Engineer: An arginine on a helix stands out at this site on At4g17700, an uncharacterized Arabidopsis thaliana protein. The binder is an antibody Fv, numbered sequentially along each chain.

Target: MEEYEFLVRVREAGGFDIEHLMDTKPSSCVIGCREFDNNDDYNAHIVLFARMGIHKYNMIQGTNLQLSCVEKYNYRSPRVYSAFYITLIAKDPDACNSLVTFQTRVVEEGFNMTKLSCNIARPKPGPQENAALPRHSVDLEPVDVFYKGSLPEWPPEDAFNDNI

Starting Fv: VH: EVQLVESGGGVVQPGRSLRLSCSASGFTFSDYAMSWVRQAPGKGLEWVAYISYDGSKTYYPDSVKGRFTISRDNSKNTLFLQMDSLRPEDTGVYFCAREWDYEYMDVWGQGTPVTVSS VL: DIQMTQSPSSLSASVGDRVTITCRASQDISNYLTWYQQTPGKAPKLLIYDASNLQTGVPSRFSGSGSGTDYTFTISSLQPEDIATYYCQQYYNLPYTFGQGTKLQIT

Computed backbone of the complex, before any changes:
Amino acid sequence: MEEYEFLVRVREAGGFDIEHLMDTKPSSCVIGCREFDNNDDYNAHIVLFARMGIHKYNMIQGTNLQLSCVEKYNYRSPRVYSAFYITLIAKDPDACNSLVTFQTRVVEEGFNMTKLSCNIARPKPGPQENAALPRHSVDLEPVDVFYKGSLPEWPPEDAFNDNI
Amino acid sequence: EVQLVESGGGVVQPGRSLRLSCSASGFTFSDYAMSWVRQAPGKGLEWVAYISYDGSKTYYPDSVKGRFTISRDNSKNTLFLQMDSLRPEDTGVYFCAREWDYEYMDVWGQGTPVTVSS
Amino acid sequence: DIQMTQSPSSLSASVGDRVTITCRASQDISNYLTWYQQTPGKAPKLLIYDASNLQTGVPSRFSGSGSGTDYTFTISSLQPEDIATYYCQQYYNLPYTFGQGTKLQIT
């Protein structure tokens, strides 16, 4: 399977739920799927991006969703940018602290977060079945400071955009 | 400042060949995919070639496949388009564009005119 | 191939007007869409990528919206320098394809 053909299949699946495609991934294709681990060196990076997506959604929709935990993320990191498809659990204080599975796509261009953009920020489409915190998740404290460290040396892997 | 400058356009007869060049500066050329896009006089835009950052993958639309060859020399920061078996419908301005690896084209050159006529 | 249909093909408006251009794809392109501005005799300039994201240095009067097959480009308050032809382009799949363009003129 050609790399571009695989990328189209990822796009057809929406980019967030692609684990079922990974067995067919060409070796040249740089896409990774990660379960979120609170001890990961990339923890602050992904949490910042998750908060950015929720903040954008809240500003546009007039809501007050709060990040409870990050569930998983997919990334694609071609040479000059990284795209992150983050699945997270948000809490809605205005709906009796109900849990909502939420999706956000954040793109990082250049070094040291020189340019960040969020182009998907939404509750996961379809029924919100069994939204729940992961077993080892913790409530995240507010982040008041941008991450200013060097970018981690990640394997450059990615999952693709499904904007709305 | 990021710049792309095309050259090598001109007037040629049908069936002849032409080689376009695009000189890149102000960025790390070997990190980016590149495309060629053409525009016929008074018409819209048509994508005609893609090349990956290392040159290992190339794609073309059916209208030019087998006649056009995209290539790059990363040591010289130069992109090329070899156009063989030219037809009058290949007439237009040819732009090179920097691309985000199967994503969008963010920087375009000024274009070089190509006229194919008897 | 994914066909992109732009409307209107030409448009005249006054300075300060709100201008809207639409782009329809022949299939769902999941916001893999750019808007370009091309002034006469010049190269296209990227204005919007991912359907709604404003490129760095582009004035905030430009915006994009839409999803699926239907996309909209808006100039909130038309300026004299906005005289150009505007193109949408999908990059969901190869071949990349462009709308036919919308020529914008000021009355």

What surrounds that arginine?

Analyst: Target R11 forms a salt bridge with heavy E103, lies against light Y32, and hydrogen bonds to the backbones of heavy Y102 and light Y91 and Y92. Every structure here is computed, and every effect rests on a model's assessment of the interface, not on measurement.

Engineer: Call the best design so far the incumbent. What do the replacements heavy M105->F, heavy V107->Y and light N53->Y do?

Analyst: They are predicted to be harmless, and the start remains the incumbent. Neither heavy position holds the target. In CDR-L2, light Y53 turns a glancing contact into packing against target N119 and H136, but the pose shifts and heavy Y59 leaves target Y4, so gains may cancel losses.

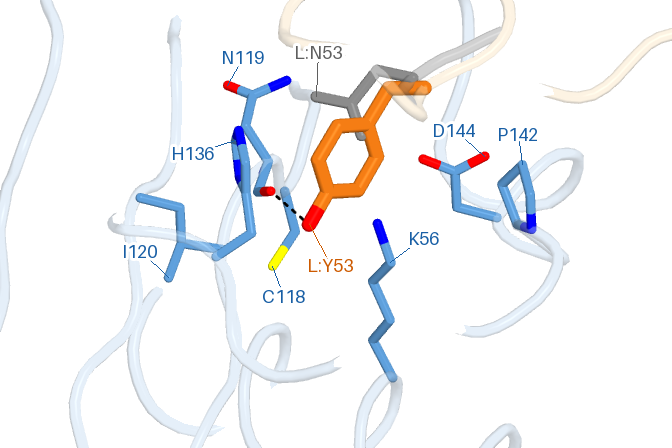
Light N53->Y near target N119 and H136, with the old binder laid onto the new pose, the old side chain gray, the new one orange and target residues blue. Each close-up shows one of several predicted models, with close polar atoms joined by dashes; some don't hold up in repeat predictions, and the text doesn't count them.

Engineer: What about heavy K57->N, M105->F and V107->Y with light Y91->G and Y96->W?

Analyst: This trial is predicted to be slightly helpful and becomes the incumbent. Heavy position 57 loses its salt bridge to target E2, while light G91 keeps the bond to target R11, which needs only backbone. As the pose shifts, heavy D101 trades contacts at target R76 and P78 for R11 and Y81. No single replacement can take the credit.

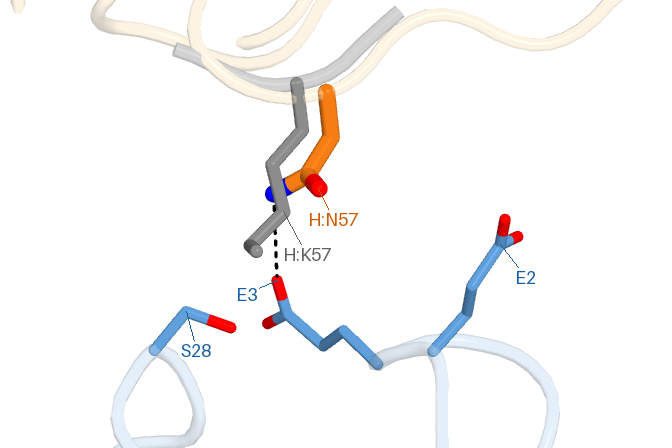
Heavy K57->N beside target E2, E3 and S28.

Engineer: And heavy D31->S, Y59->R and Y102->W with light Y32->K?

Analyst: That set is predicted to be very damaging and is dropped. In the incumbent, heavy D31 pairs with target R79, heavy Y59 and Y102 lean on target Y4, and light Y32 lies against target R11. A lysine beside that arginine could be repelled, but the new complex is too uncertain to show the cause.

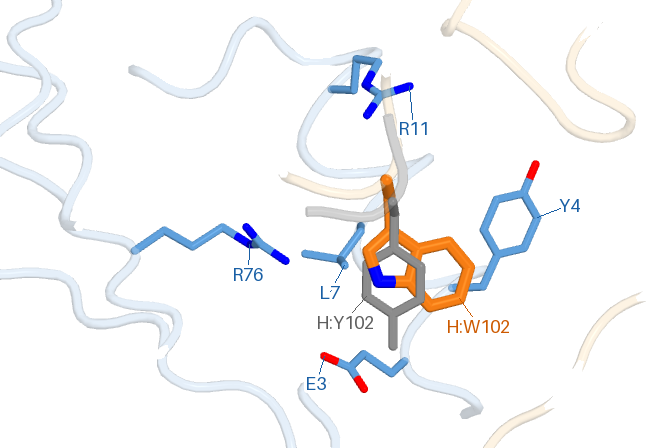
Heavy Y102->W among target E3, Y4, L7 and R11.

Engineer: How does heavy Y59->R fare with the light reversions G91->Y and W96->Y?

Analyst: The combination is predicted to be harmful, so the incumbent stands. It removes the heavy Y59 ring from target Y4, a plausible cost, but without a reliable pose the reversions cannot be cleared.

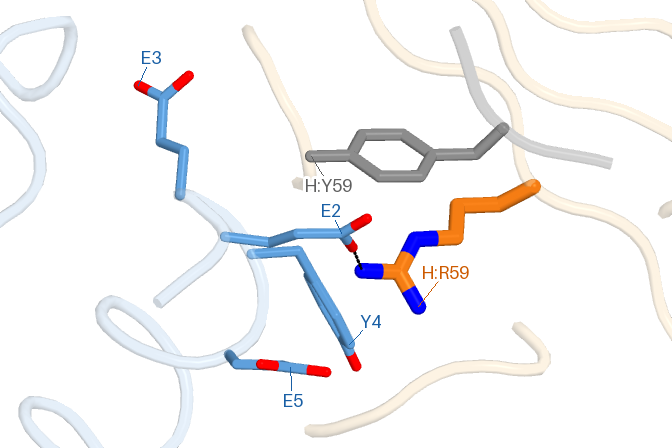
Heavy Y59->R near target E2, E3 and Y4.

Engineer: Suppose light G91->Y and W96->Y come with heavy T58->K and light D28->S and N53->E.

Analyst: These are predicted to be slightly advantageous, and all carry forward. Only light Y91 among them steadily touches the target, through the same backbone bond to R11. Heavy D101 returns to target R76 and P78, and heavy E103 regains a hydrogen bond to target Y81. Since the reversions fit here, heavy Y59->R is the likelier culprit in the previous trial.

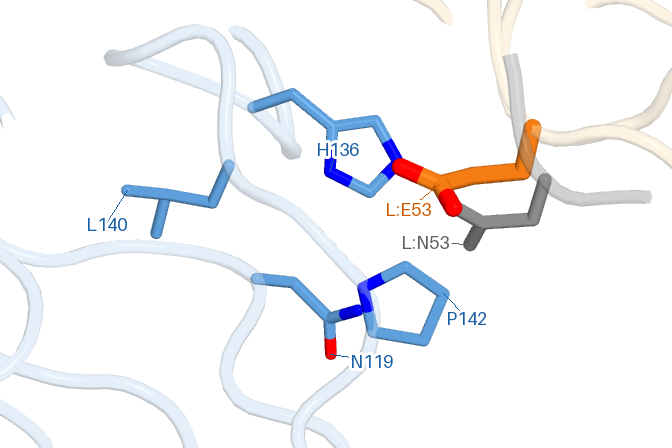
Light N53->E with target N119, H136, L140 and P142.

Engineer: What follows from heavy E103->D with light Y32->R and N93->M?

Analyst: They are predicted to be severely harmful, and none is kept. Heavy E103 and light Y32 ordinarily flank target R11, and light N93 rests on target V8. A shorter acid and an added positive charge may both suit the arginine poorly, though no dependable pose confirms this.

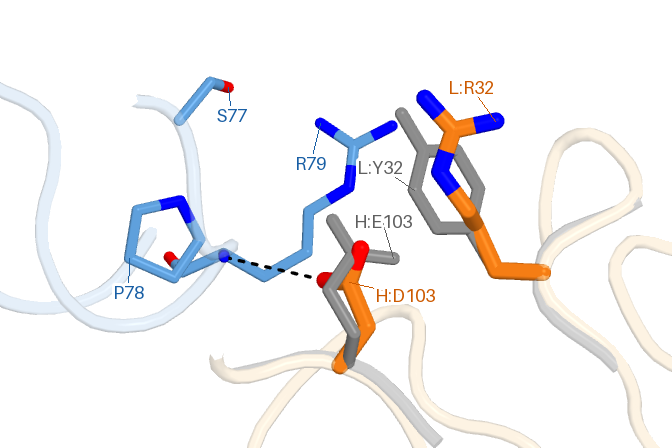
Heavy E103->D and light Y32->R near target S77, P78 and R79, with the old binder laid onto the new pose.

Engineer: And heavy K58->T with light N31->Y and E53->N?

Analyst: This trial is predicted to be damaging and is set aside. Both light positions gain partners, Y31 reaching target P134 and R135, and N53 bonding to target S137. However, the shifted pose separates heavy W100 from target V80 and breaks the backbone bond between heavy D101 and target R76. Those contacts may be worth more than the new ones.

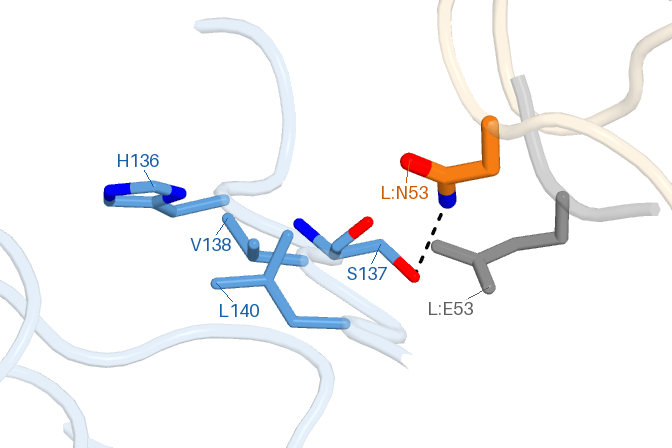
Light E53->N beside target H136, S137 and V138.

Engineer: What does heavy Y32->W do alone?

Analyst: It is predicted to be tolerated, without displacing the incumbent. Either ring at this CDR-H1 position covers target V80, which suggests that both offer the valine enough nonpolar surface.

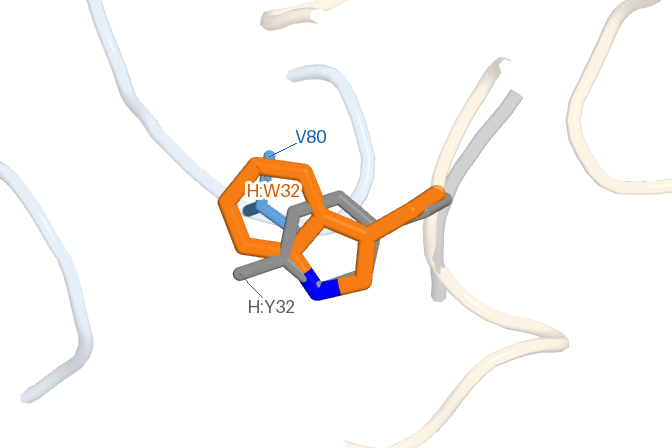
Heavy Y32->W next to target V80.

Engineer: How about heavy S52->K and Y104->W?

Analyst: The pair is predicted to be harmless but is not adopted. In CDR-H2, lysine reaches target E3 for a salt bridge where serine has no partner, and the tryptophan just grazes target E109. Heavy N57 and Y102 lose their hydrogen bonds to target E3, perhaps offsetting the gain.

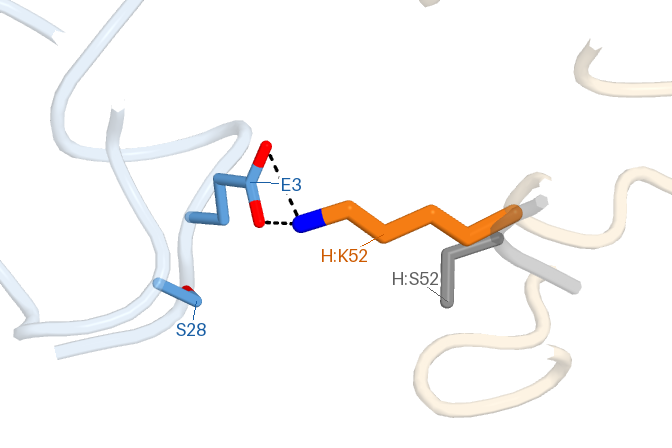
Heavy S52->K with target E3 and S28.

Engineer: And heavy Y32->W and S52->K with light S28->G?

Analyst: Together they are predicted to be helpful, giving a new incumbent. Heavy W32 stays on target V80, while heavy K52 pairs with target E3 and also bonds to the backbone of target S28. Light position 28 has no lasting contact either way. Both heavy replacements appear in neutral trials, so the benefit may come from combining them or indirectly from the glycine.

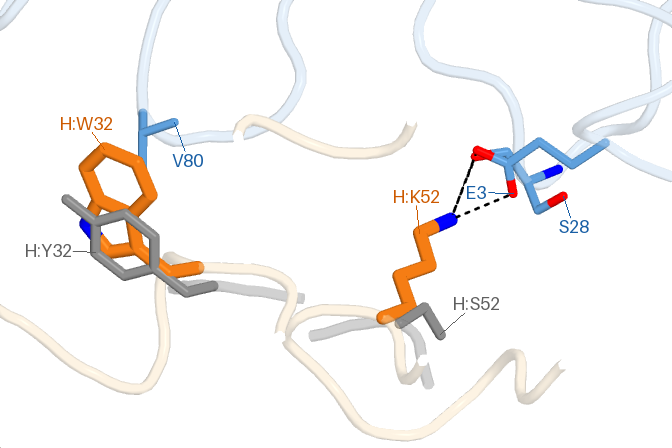
Heavy Y32->W and S52->K with target E3, S28 and V80.

Engineer: What happens with heavy W32->M, Y102->K and E103->W?

Analyst: The change is predicted to be highly damaging and is discarded. It removes a ring from target V80, the tyrosine spanning target E3, Y4 and L7, and the acid paired with target R11. Lost packing and extra positive charge near that arginine are plausible causes, but the new binder cannot be placed with confidence.

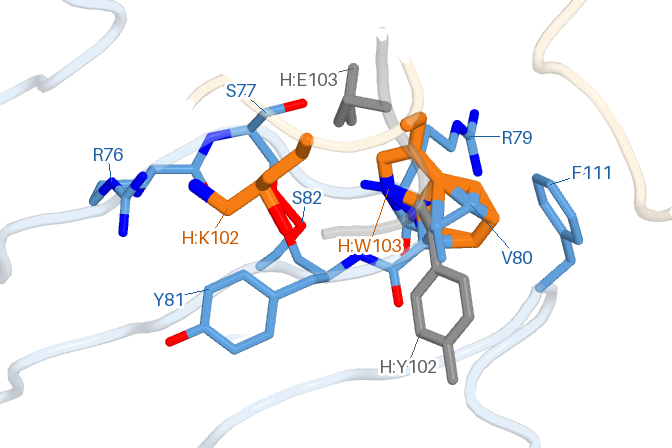
Heavy Y102->K and E103->W near target R76, R79 and Y81, with the old binder laid onto the new pose.

Engineer: And heavy W100->R by itself?

Analyst: Arginine is predicted to be tolerated there, and the incumbent stays. Its long side chain preserves this CDR-H3 position's packing against target V80 and Y81, and its charged tip makes a salt bridge with target E109. The cost of shedding water may explain why that brings no clear gain.

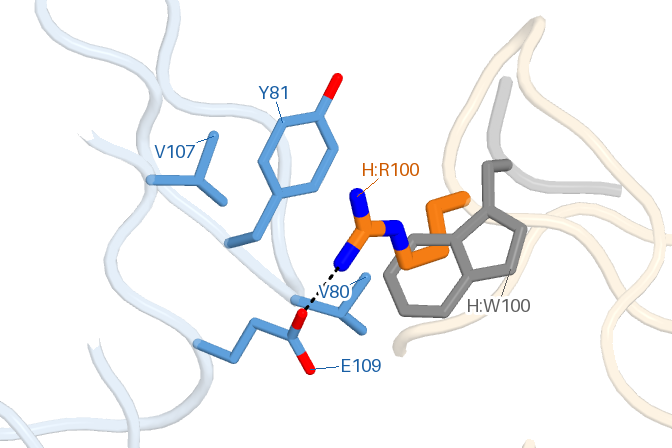
Heavy W100->R among target V80, Y81 and E109.

Engineer: What if heavy W100->R comes with heavy Y104->W and light N31->D?

Analyst: That set is predicted to be advantageous and becomes the incumbent. Heavy R100 again pairs with target E109, and light D31 newly rests against target R135, whose charge should suit an acid. Heavy W104 has no stable contact, and heavy E103 packs against target Y81 but loses its salt bridge to R11. The contacts do not single out a cause.

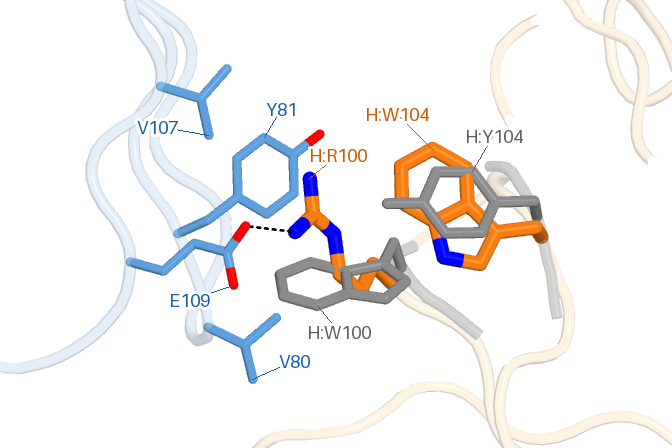
Heavy W100->R and Y104->W with target V80, Y81, V107 and E109.

Engineer: How do heavy P61->A and light S30->R and D31->S compare?

Analyst: They are predicted to be harmless, and none carries forward. Heavy position 61 is in the framework, out of contact. Light S30 only brushes target R135, whereas R30 bonds to the target backbone at R11, E12, N130 and L133. Light position 31 moves to target P134. The added bonds yield no evident benefit.

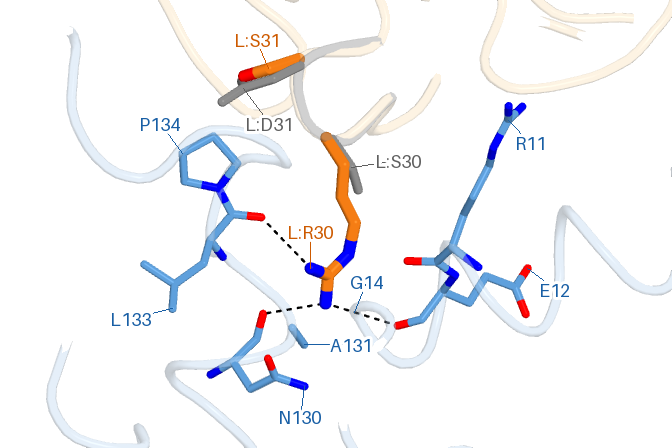
Light S30->R and D31->S near target R11, E12, N130, L133 and P134.

Engineer: And light D31->S alone?

Analyst: It is predicted to be tolerated, leaving the incumbent in place. Target R135 loses both its contact with this position and its salt bridge to light D50, so neither looks essential.

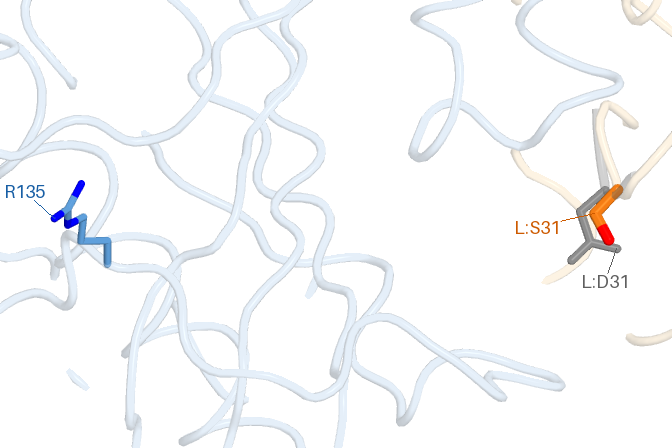
Light D31->S beside target R135.

Engineer: What about light S30->R, D31->S and E53->T?

Analyst: This trial is predicted to be neutral and is not retained. Light T53 removes an acid close to target D139 and bonds to target S137, light R30 reaches the target backbone at E12 and A131, and light S31 makes only faint contact. Meanwhile heavy K52 and R100 lose packing against target E3 and V80 respectively, which may balance the gains.

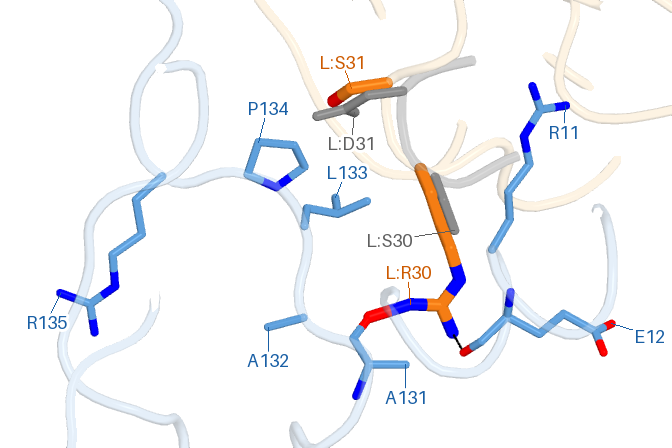
Light S30->R and D31->S near target E12, A131, L133 and P134.

Engineer: And heavy Y59->W?

Analyst: That replacement is predicted to be harmful, so tyrosine stays. Tryptophan still lies against target E2 and Y4 but lacks the hydrogen bond to E2. Alongside the arginine trials, this suggests the position prefers a ring of tyrosine's size carrying a hydroxyl.

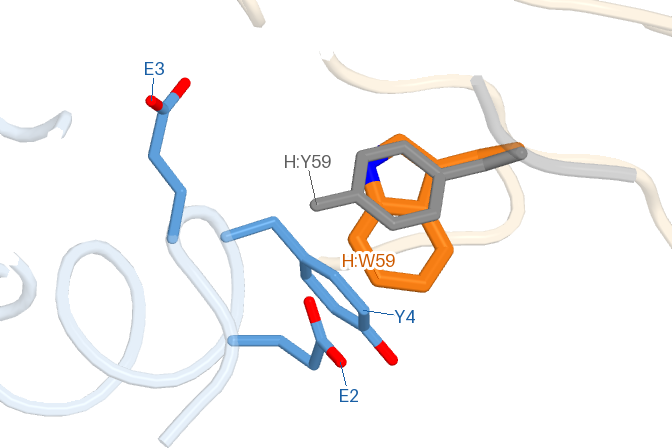
Heavy Y59->W with target E2, E3 and Y4.

Engineer: Which design is best overall?

Analyst: The incumbent is predicted to be far better than the start, with moderate confidence in its interface. It carries heavy Y32->W, S52->K, K57->N, T58->K, W100->R, Y104->W, M105->F and V107->Y, plus light D28->G, N31->D and N53->E.

Its sequences: VH: EVQLVESGGGVVQPGRSLRLSCSASGFTFSDWAMSWVRQAPGKGLEWVAYIKYDGSNKYYPDSVKGRFTISRDNSKNTLFLQMDSLRPEDTGVYFCARERDYEWFDYWGQGTPVTVSS VL: DIQMTQSPSSLSASVGDRVTITCRASQGISDYLTWYQQTPGKAPKLLIYDASELQTGVPSRFSGSGSGTDYTFTISSLQPEDIATYYCQQYYNLPYTFGQGTKLQIT

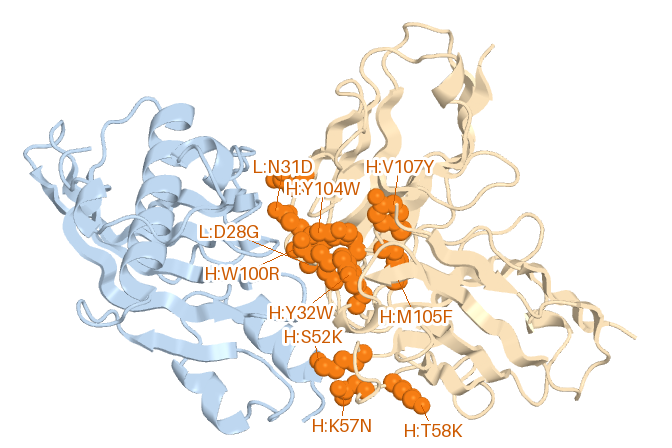
The whole final complex, with the target pale blue, the binder pale orange and side chains that differ from the start as orange spheres.

Engineer: What does this target want from a binder?

Analyst: The predictions favor tyrosines along the target helix bearing Y4, L7 and R11, at heavy 59 and 102 and light 32, with the backbone of light 91 and 92 holding the arginine. They keep acids at heavy 31 and 101 facing target R79 and R76, and glutamate at heavy 103 beside target Y81. Target V80 suits an aromatic ring at heavy 32 and either tryptophan or arginine at heavy 100. Heavy K52 and R100 complement target E3 and E109, although their gains appear only in combinations.

The predictions disfavor arginine or tryptophan at heavy 59. The largest losses all place a positive side chain at light 32 or heavy 102, next to target R11, always alongside other replacements. Extra light-chain contacts with the target stretch around R135 offer no consistent predicted benefit, particularly when the heavy chain's hold on target V80 loosens.